Designing a minibinder for a Bacteroidota/Chlorobiota nucleic acid-binding protein

Target, a nucleic acid-binding protein from the Bacteroidota/Chlorobiota group, possibly a single domain: MTDANIWIDLHNADLLDAAFELDHTTWHTPNIIVRDEVLTVDRDLLVDLGLDVRTLSGDELNQILTLNGRYPQPSPKDLSVLVVADADNGIVVSGDGPLRAAAEAEEMTVHGVLWILDRLVEEPIITENRAVTALNAMLQQGARLPDEPVENRLDDWRSS

Starting binder, 63 residues: MPRRRRSREEKEERVRRKLRFGVEIFEELLEQYREGKISEEQFRRVLEALGRFLERVLEIMKQ

The binder lays two helices across a site that includes the target's nonpolar I32, L61, I64, L65 and P76, the polar N31, N62 and N68, and the charged R35, D59 and K77. All structures and binding outcomes here are calculated, with none measured. Each round makes substitutions in the incumbent, the best design so far, and is compared with it.

1. What does F21L + F53I, one substitution in each helix, do to the starting design?

Result: Computed binding goes down. Binder F21 rests against target I64, L65, N68, P76 and L79, while F53 meets L65 and N68. Leucine and isoleucine remain nonpolar but may cover this patch less well than aromatic rings. The variant has no reliable modelled placement, so its contacts are unknown.

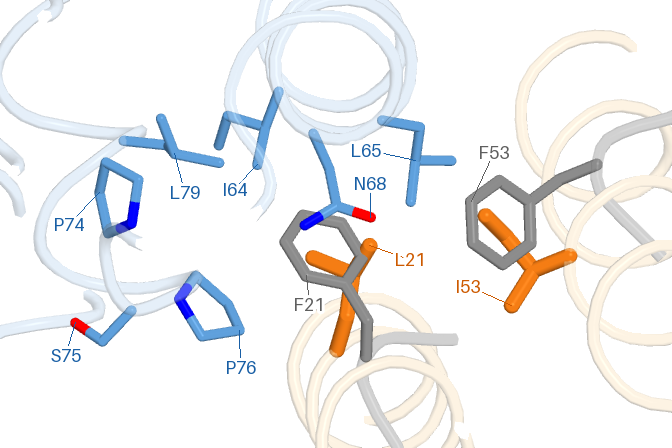
F21L + F53I near target I64, L65, N68 and P76, with old side chains gray, new ones orange and target residues blue. Throughout, dashed lines are the polar contacts of just the one model drawn; the text goes by what most predictions agree on, which may be fewer bonds.

2. How does F21M + A49E fare?

Result: Predicted affinity falls sharply, and the binder's position becomes uncertain. Methionine replaces the rigid ring at 21 with a flexible chain. Binder A49 only grazes target N62 and L65, so glutamate could bring bulk and charge against a leucine. Either substitution might be responsible.

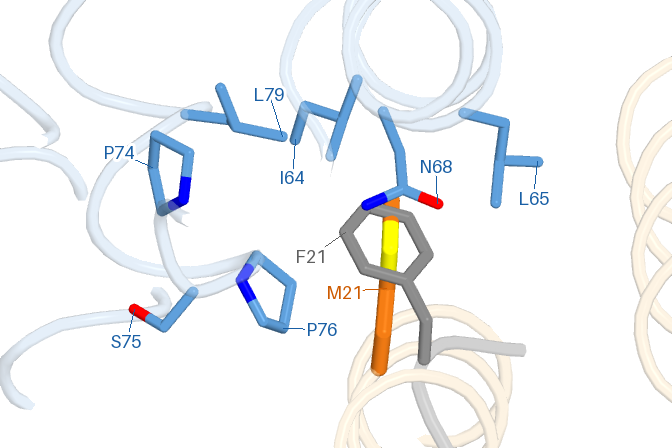
F21M beside target I64, L65, N68 and P76.

3. What follows from F21V + E24L + V46H?

Result: The variant underperforms in silico, with no dependable docking. Valine probably cannot span the patch that binder F21 covers. Its partners also alter contacts, since E24 lies against target P76 and V46 against G58 and L61, so the loss cannot be assigned to one position.

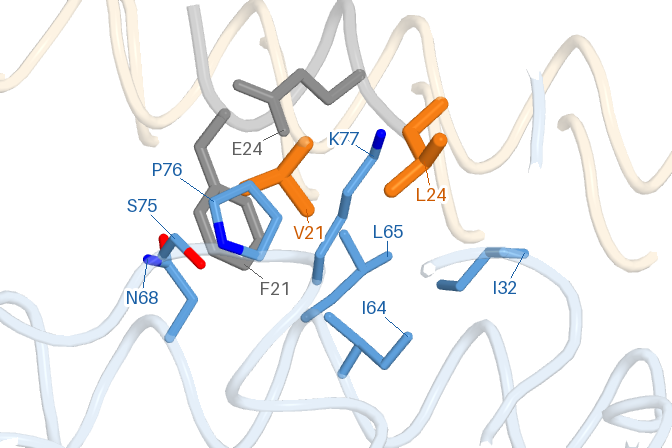
F21V + E24L near target I32, L65, P76 and K77.

4. What about F21K + I38F, in the first helix and the connecting loop?

Result: This pair is predicted to bind far worse. Lysine would carry a charge into the largely nonpolar surroundings of binder F21, a plausible penalty. Phenylalanine also adds bulk where I38 just brushes target G58. Without a trustworthy arrangement of the complex, both explanations remain inferences.

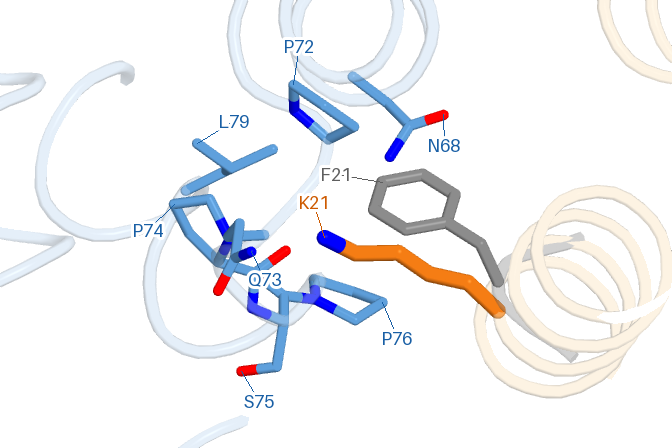
F21K, laid onto the earlier design's pose, near target N68, P74, P76 and L79.

5. How does F21L + E24K + F53V compare with the incumbent?

Result: Computed binding drops, and no clear binding geometry emerges. The binder again gives up both rings that meet target L65 and N68. It also reverses the charge at 24, beside target P76, which might put lysine uncomfortably near target K77.

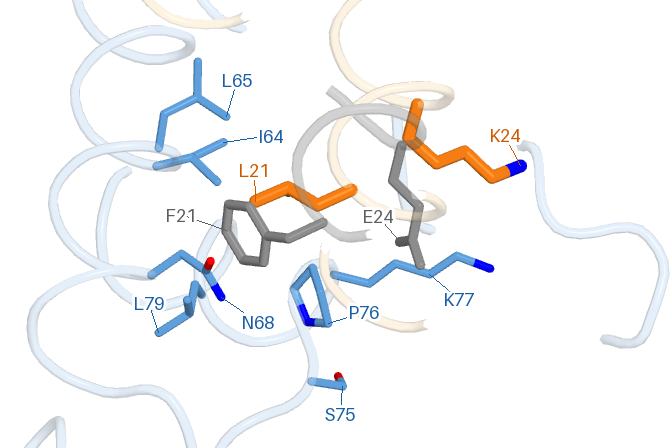
F21L + E24K near target L65, P76 and K77.

6. What is the effect of E28D + R45K, which preserves both charges?

Result: The pair is expected to reduce affinity. Binder E28 forms a salt bridge with target R35, hydrogen-bonds to N31 and touches I32 and L61, while binder R45 pairs with target D59. The variant cannot be placed with confidence, but aspartate's shorter reach or lysine's different tip could disturb these interactions.

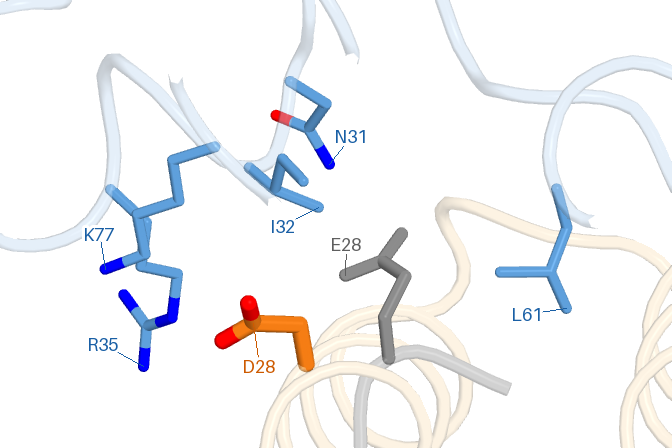
E28D among target N31, I32, R35 and L61.

7. And E28D + L50Y?

Result: Predicted affinity falls steeply, again without a credible pose. Besides shortening the acid at 28, this puts a large ring where binder L50 sits against target L65. Crowding by tyrosine could explain a greater loss than in round 6, though neither substitution is tested alone.

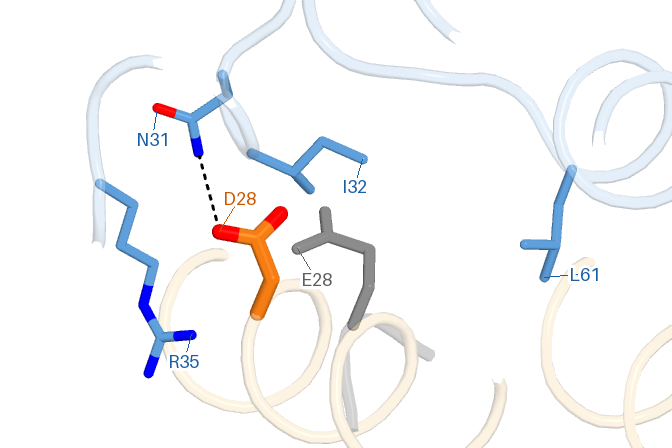
E28D with target N31, I32, R35 and L61.

8. Where does E31R + L50M leave the design?

Result: Computed binding is about level, and the starting design remains the incumbent. Binder position 31 still touches target R35, but its salt bridge gives way to like charges sitting close together. M50 only skims target L65. Both changes look unfavorable, so the contacts do not explain the tolerance.

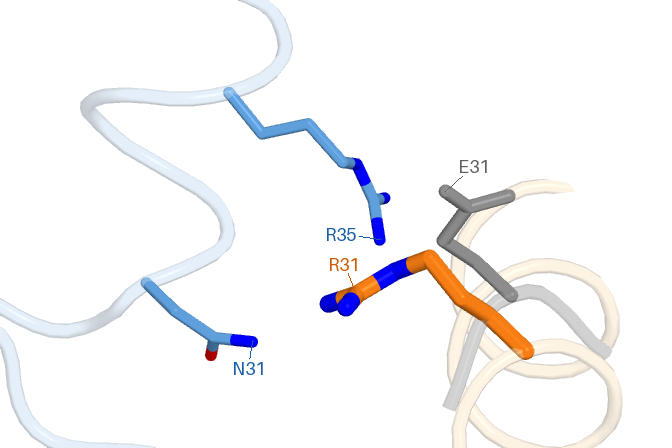
E31R next to target N31 and R35.

9. What happens with F21M + E24Q?

Result: The design is predicted to bind worse and has no settled placement. Glutamine keeps roughly the shape of binder E24 while removing its charge. Losing the F21 ring from target I64, L65 and P76 is the likelier cause, since every variant replacing it has fallen behind, although always with other substitutions.

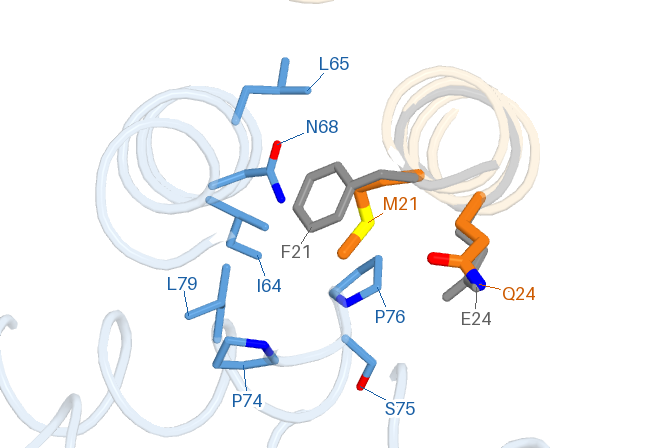
F21M + E24Q, laid onto the earlier design's pose, near target I64, L65 and P76.

10. What does K18R + Q42L do, with one change per helix?

Result: Predicted affinity rises, and this becomes the incumbent. Binder K18 hydrogen-bonds to target N68, whereas R18 reaches the backbone of P72 and lies against P76. Arginine's broad tip is well suited to exposed loop carbonyls. L42 settles onto target G58 and D59, which glutamine scarcely reaches. Elsewhere, binder F21 picks up target I32, Q32 bonds to the G58 backbone, and V46 moves from G58 and L61 to N62. Either substitution may drive the gain.

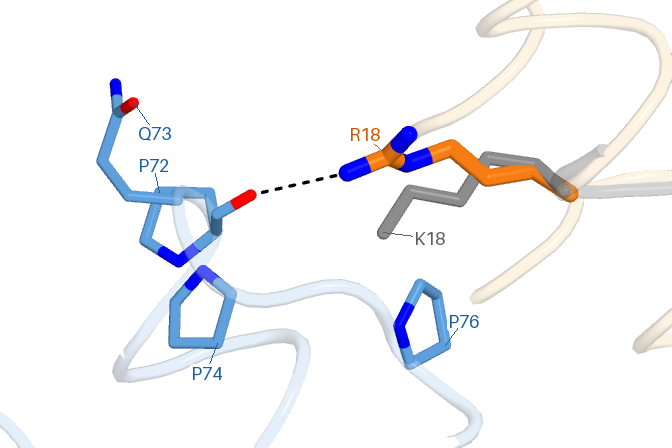
K18R near target P72, Q73, P74 and P76, with the old binder laid onto the new pose.

11. How does the incumbent respond to M1Q + E24F?

Result: Computed binding goes up, and both substitutions are carried forward. Binder E24, by now salt-bridged to target K77, gives way to a ring lying against I32 and R35. An aromatic face can cover both an isoleucine and an arginine's flank, apparently outweighing the lost charge pair. Position 1 makes no lasting target contact in either form, so F24 is the probable, though not isolated, contributor.

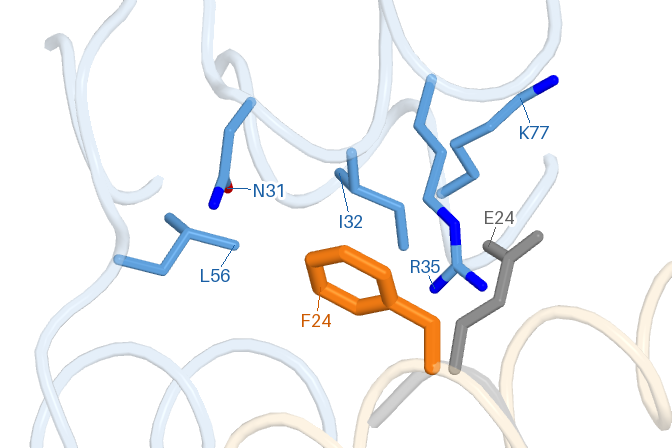
E24F among target N31, I32, R35, L56 and K77.

12. What comes of R17E + I25V + R45E?

Result: The variant outperforms the incumbent in silico and replaces it. The substituted positions offer little explanation: binder E17 grazes target S75, V25 loosens the contact with L61, and position 45 only brushes N62 before and after. However, binder R18 adds a hydrogen bond to the target P74 backbone, and F24 reaches N31. Improved seating or the more negative overall charge might help.

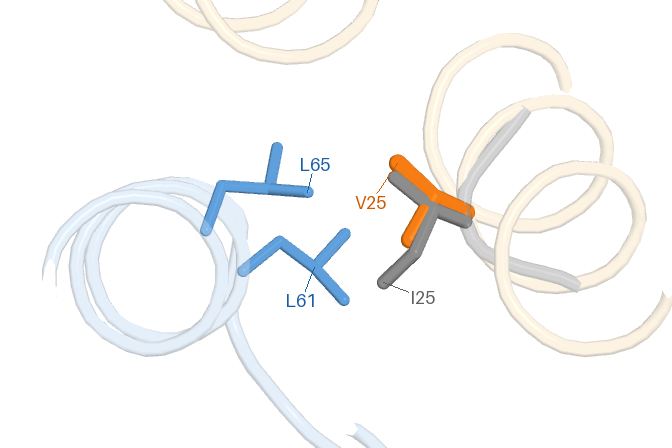
I25V beside target L61 and L65.

13. What does I38V + A49S + F53Y change?

Result: Predicted affinity is essentially unchanged, so the incumbent stays. Binder Y53 retains phenylalanine's contacts with target L65, N68 and P76, suggesting room for a hydroxyl. S49 keeps L65 and adds a hydrogen bond to target N62, while V38 draws back from G58. Small gains and losses may cancel.

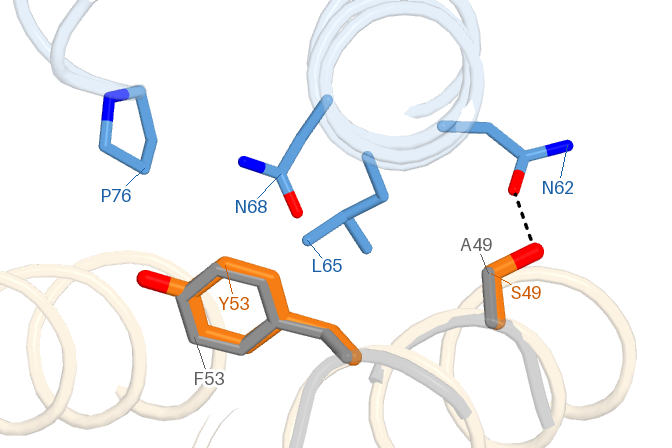
F53Y + A49S near target N62, L65, N68 and P76.

14. How does F24H + Q32N, both in the first helix, perform?

Result: These substitutions are expected to reduce affinity. Binder H24 still touches target I32 and R35 but misses N31 and L56, consistent with a smaller, more polar ring. The shortened N32 bonds to the target L56 backbone but no longer to G58. Binder R18 also loses target P74, and a new salt bridge from R20 to target D36 evidently fails to compensate.

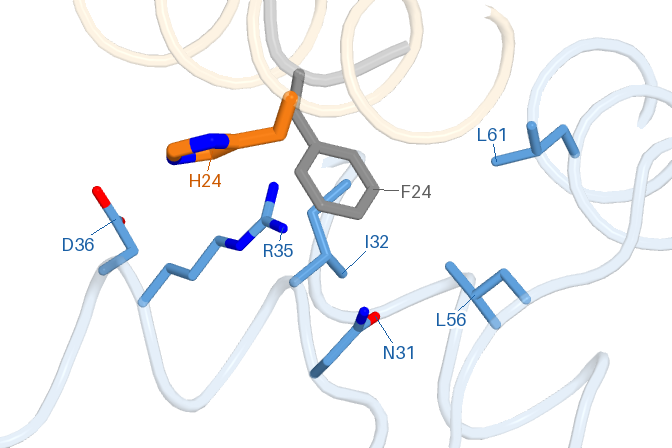
F24H near target N31, I32, R35 and L56.

15. What is the outcome of R18F + V46Y?

Result: Computed binding goes down substantially. Binder F18 meets target I64, L65, N68 and P76 but cannot make arginine's hydrogen bonds to P72 and P74. Y46 leaves target N62 for L56, S57 and L61. The binder shifts, pulling F24 away from target N31, R35 and L56, although R14 now bonds to P74. The added rings seem to make their contacts at the expense of the established fit.

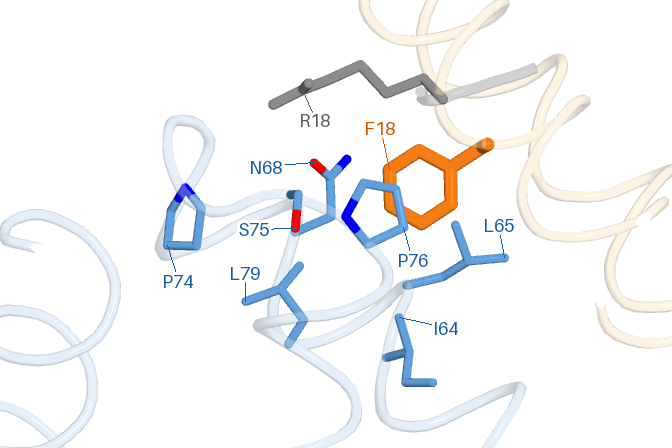
R18F near target I64, L65, N68, P74 and P76.

16. How does R20K + F53V turn out?

Result: It is predicted to bind much worse. Binder position 20 only skims target D36 with either side chain. Valine at 53 gives up target N68 and P76 and hardly reaches L65, making the missing ring the likelier cause. Binder R18 also loses its bond to target P74.

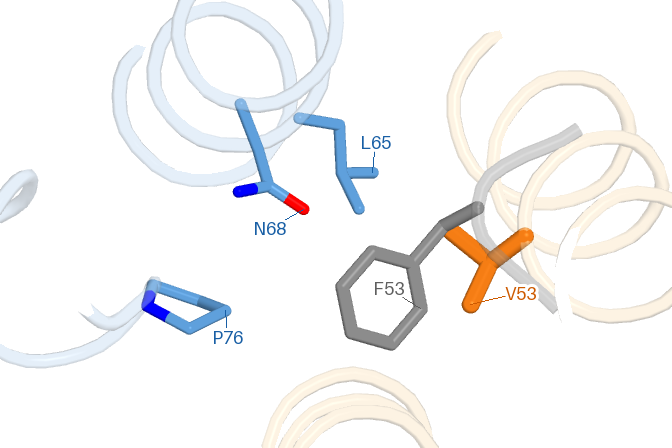
F53V beside target L65, N68 and P76.

The best design comes from round 12 and carries M1Q + R17E + K18R + E24F + I25V + Q42L + R45E. It is predicted to bind far better than the start, with a confidently modelled interface.

Final binder: QPRRRRSREEKEERVRERLRFGVFVFEELLEQYREGKISEELFREVLEALGRFLERVLEIMKQ

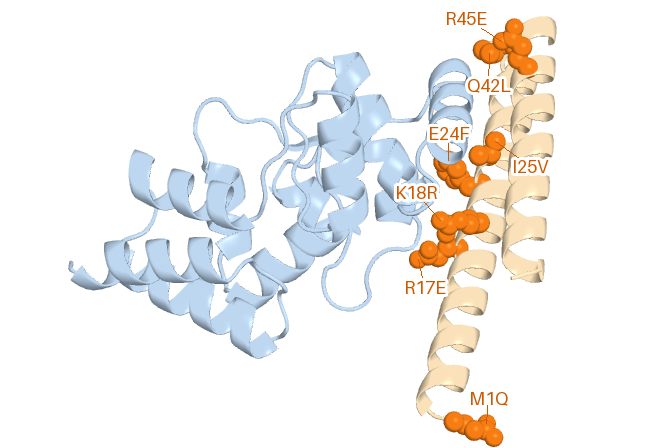
The whole final complex, with the target pale blue, the binder pale orange and side chains that differ from the start as orange spheres.

What does this target want from a binder?

The predictions favor aromatic rings at binder positions 21, 24 and 53. F21 covers target I32, I64, L65, P76 and K77; F24 covers N31, I32, R35 and L56; and F53 covers L65, N68 and P76, where tyrosine also appears acceptable. Leucine at 42 lies over target G58 and D59, with modestly sized side chains at 46, 49 and 50 facing N62 and L65.

Around this core, the models favor polar side chains with reach. Binder R14 and R18 bond to the backbone of the target's P72 to P74 loop, Q32 to the backbone of L56 and G58, and R56 to N68 and the L65 backbone. Binder E27 and E28 pair with target R35.

Designs fare worse in silico when they replace F21, swap F24 for histidine or F53 for an aliphatic residue, shorten E28 or Q32, or put rings at 18, 38, 46 or 50. These cautions all come from combined substitutions, and the most consistent is to keep the rings at 21 and 53.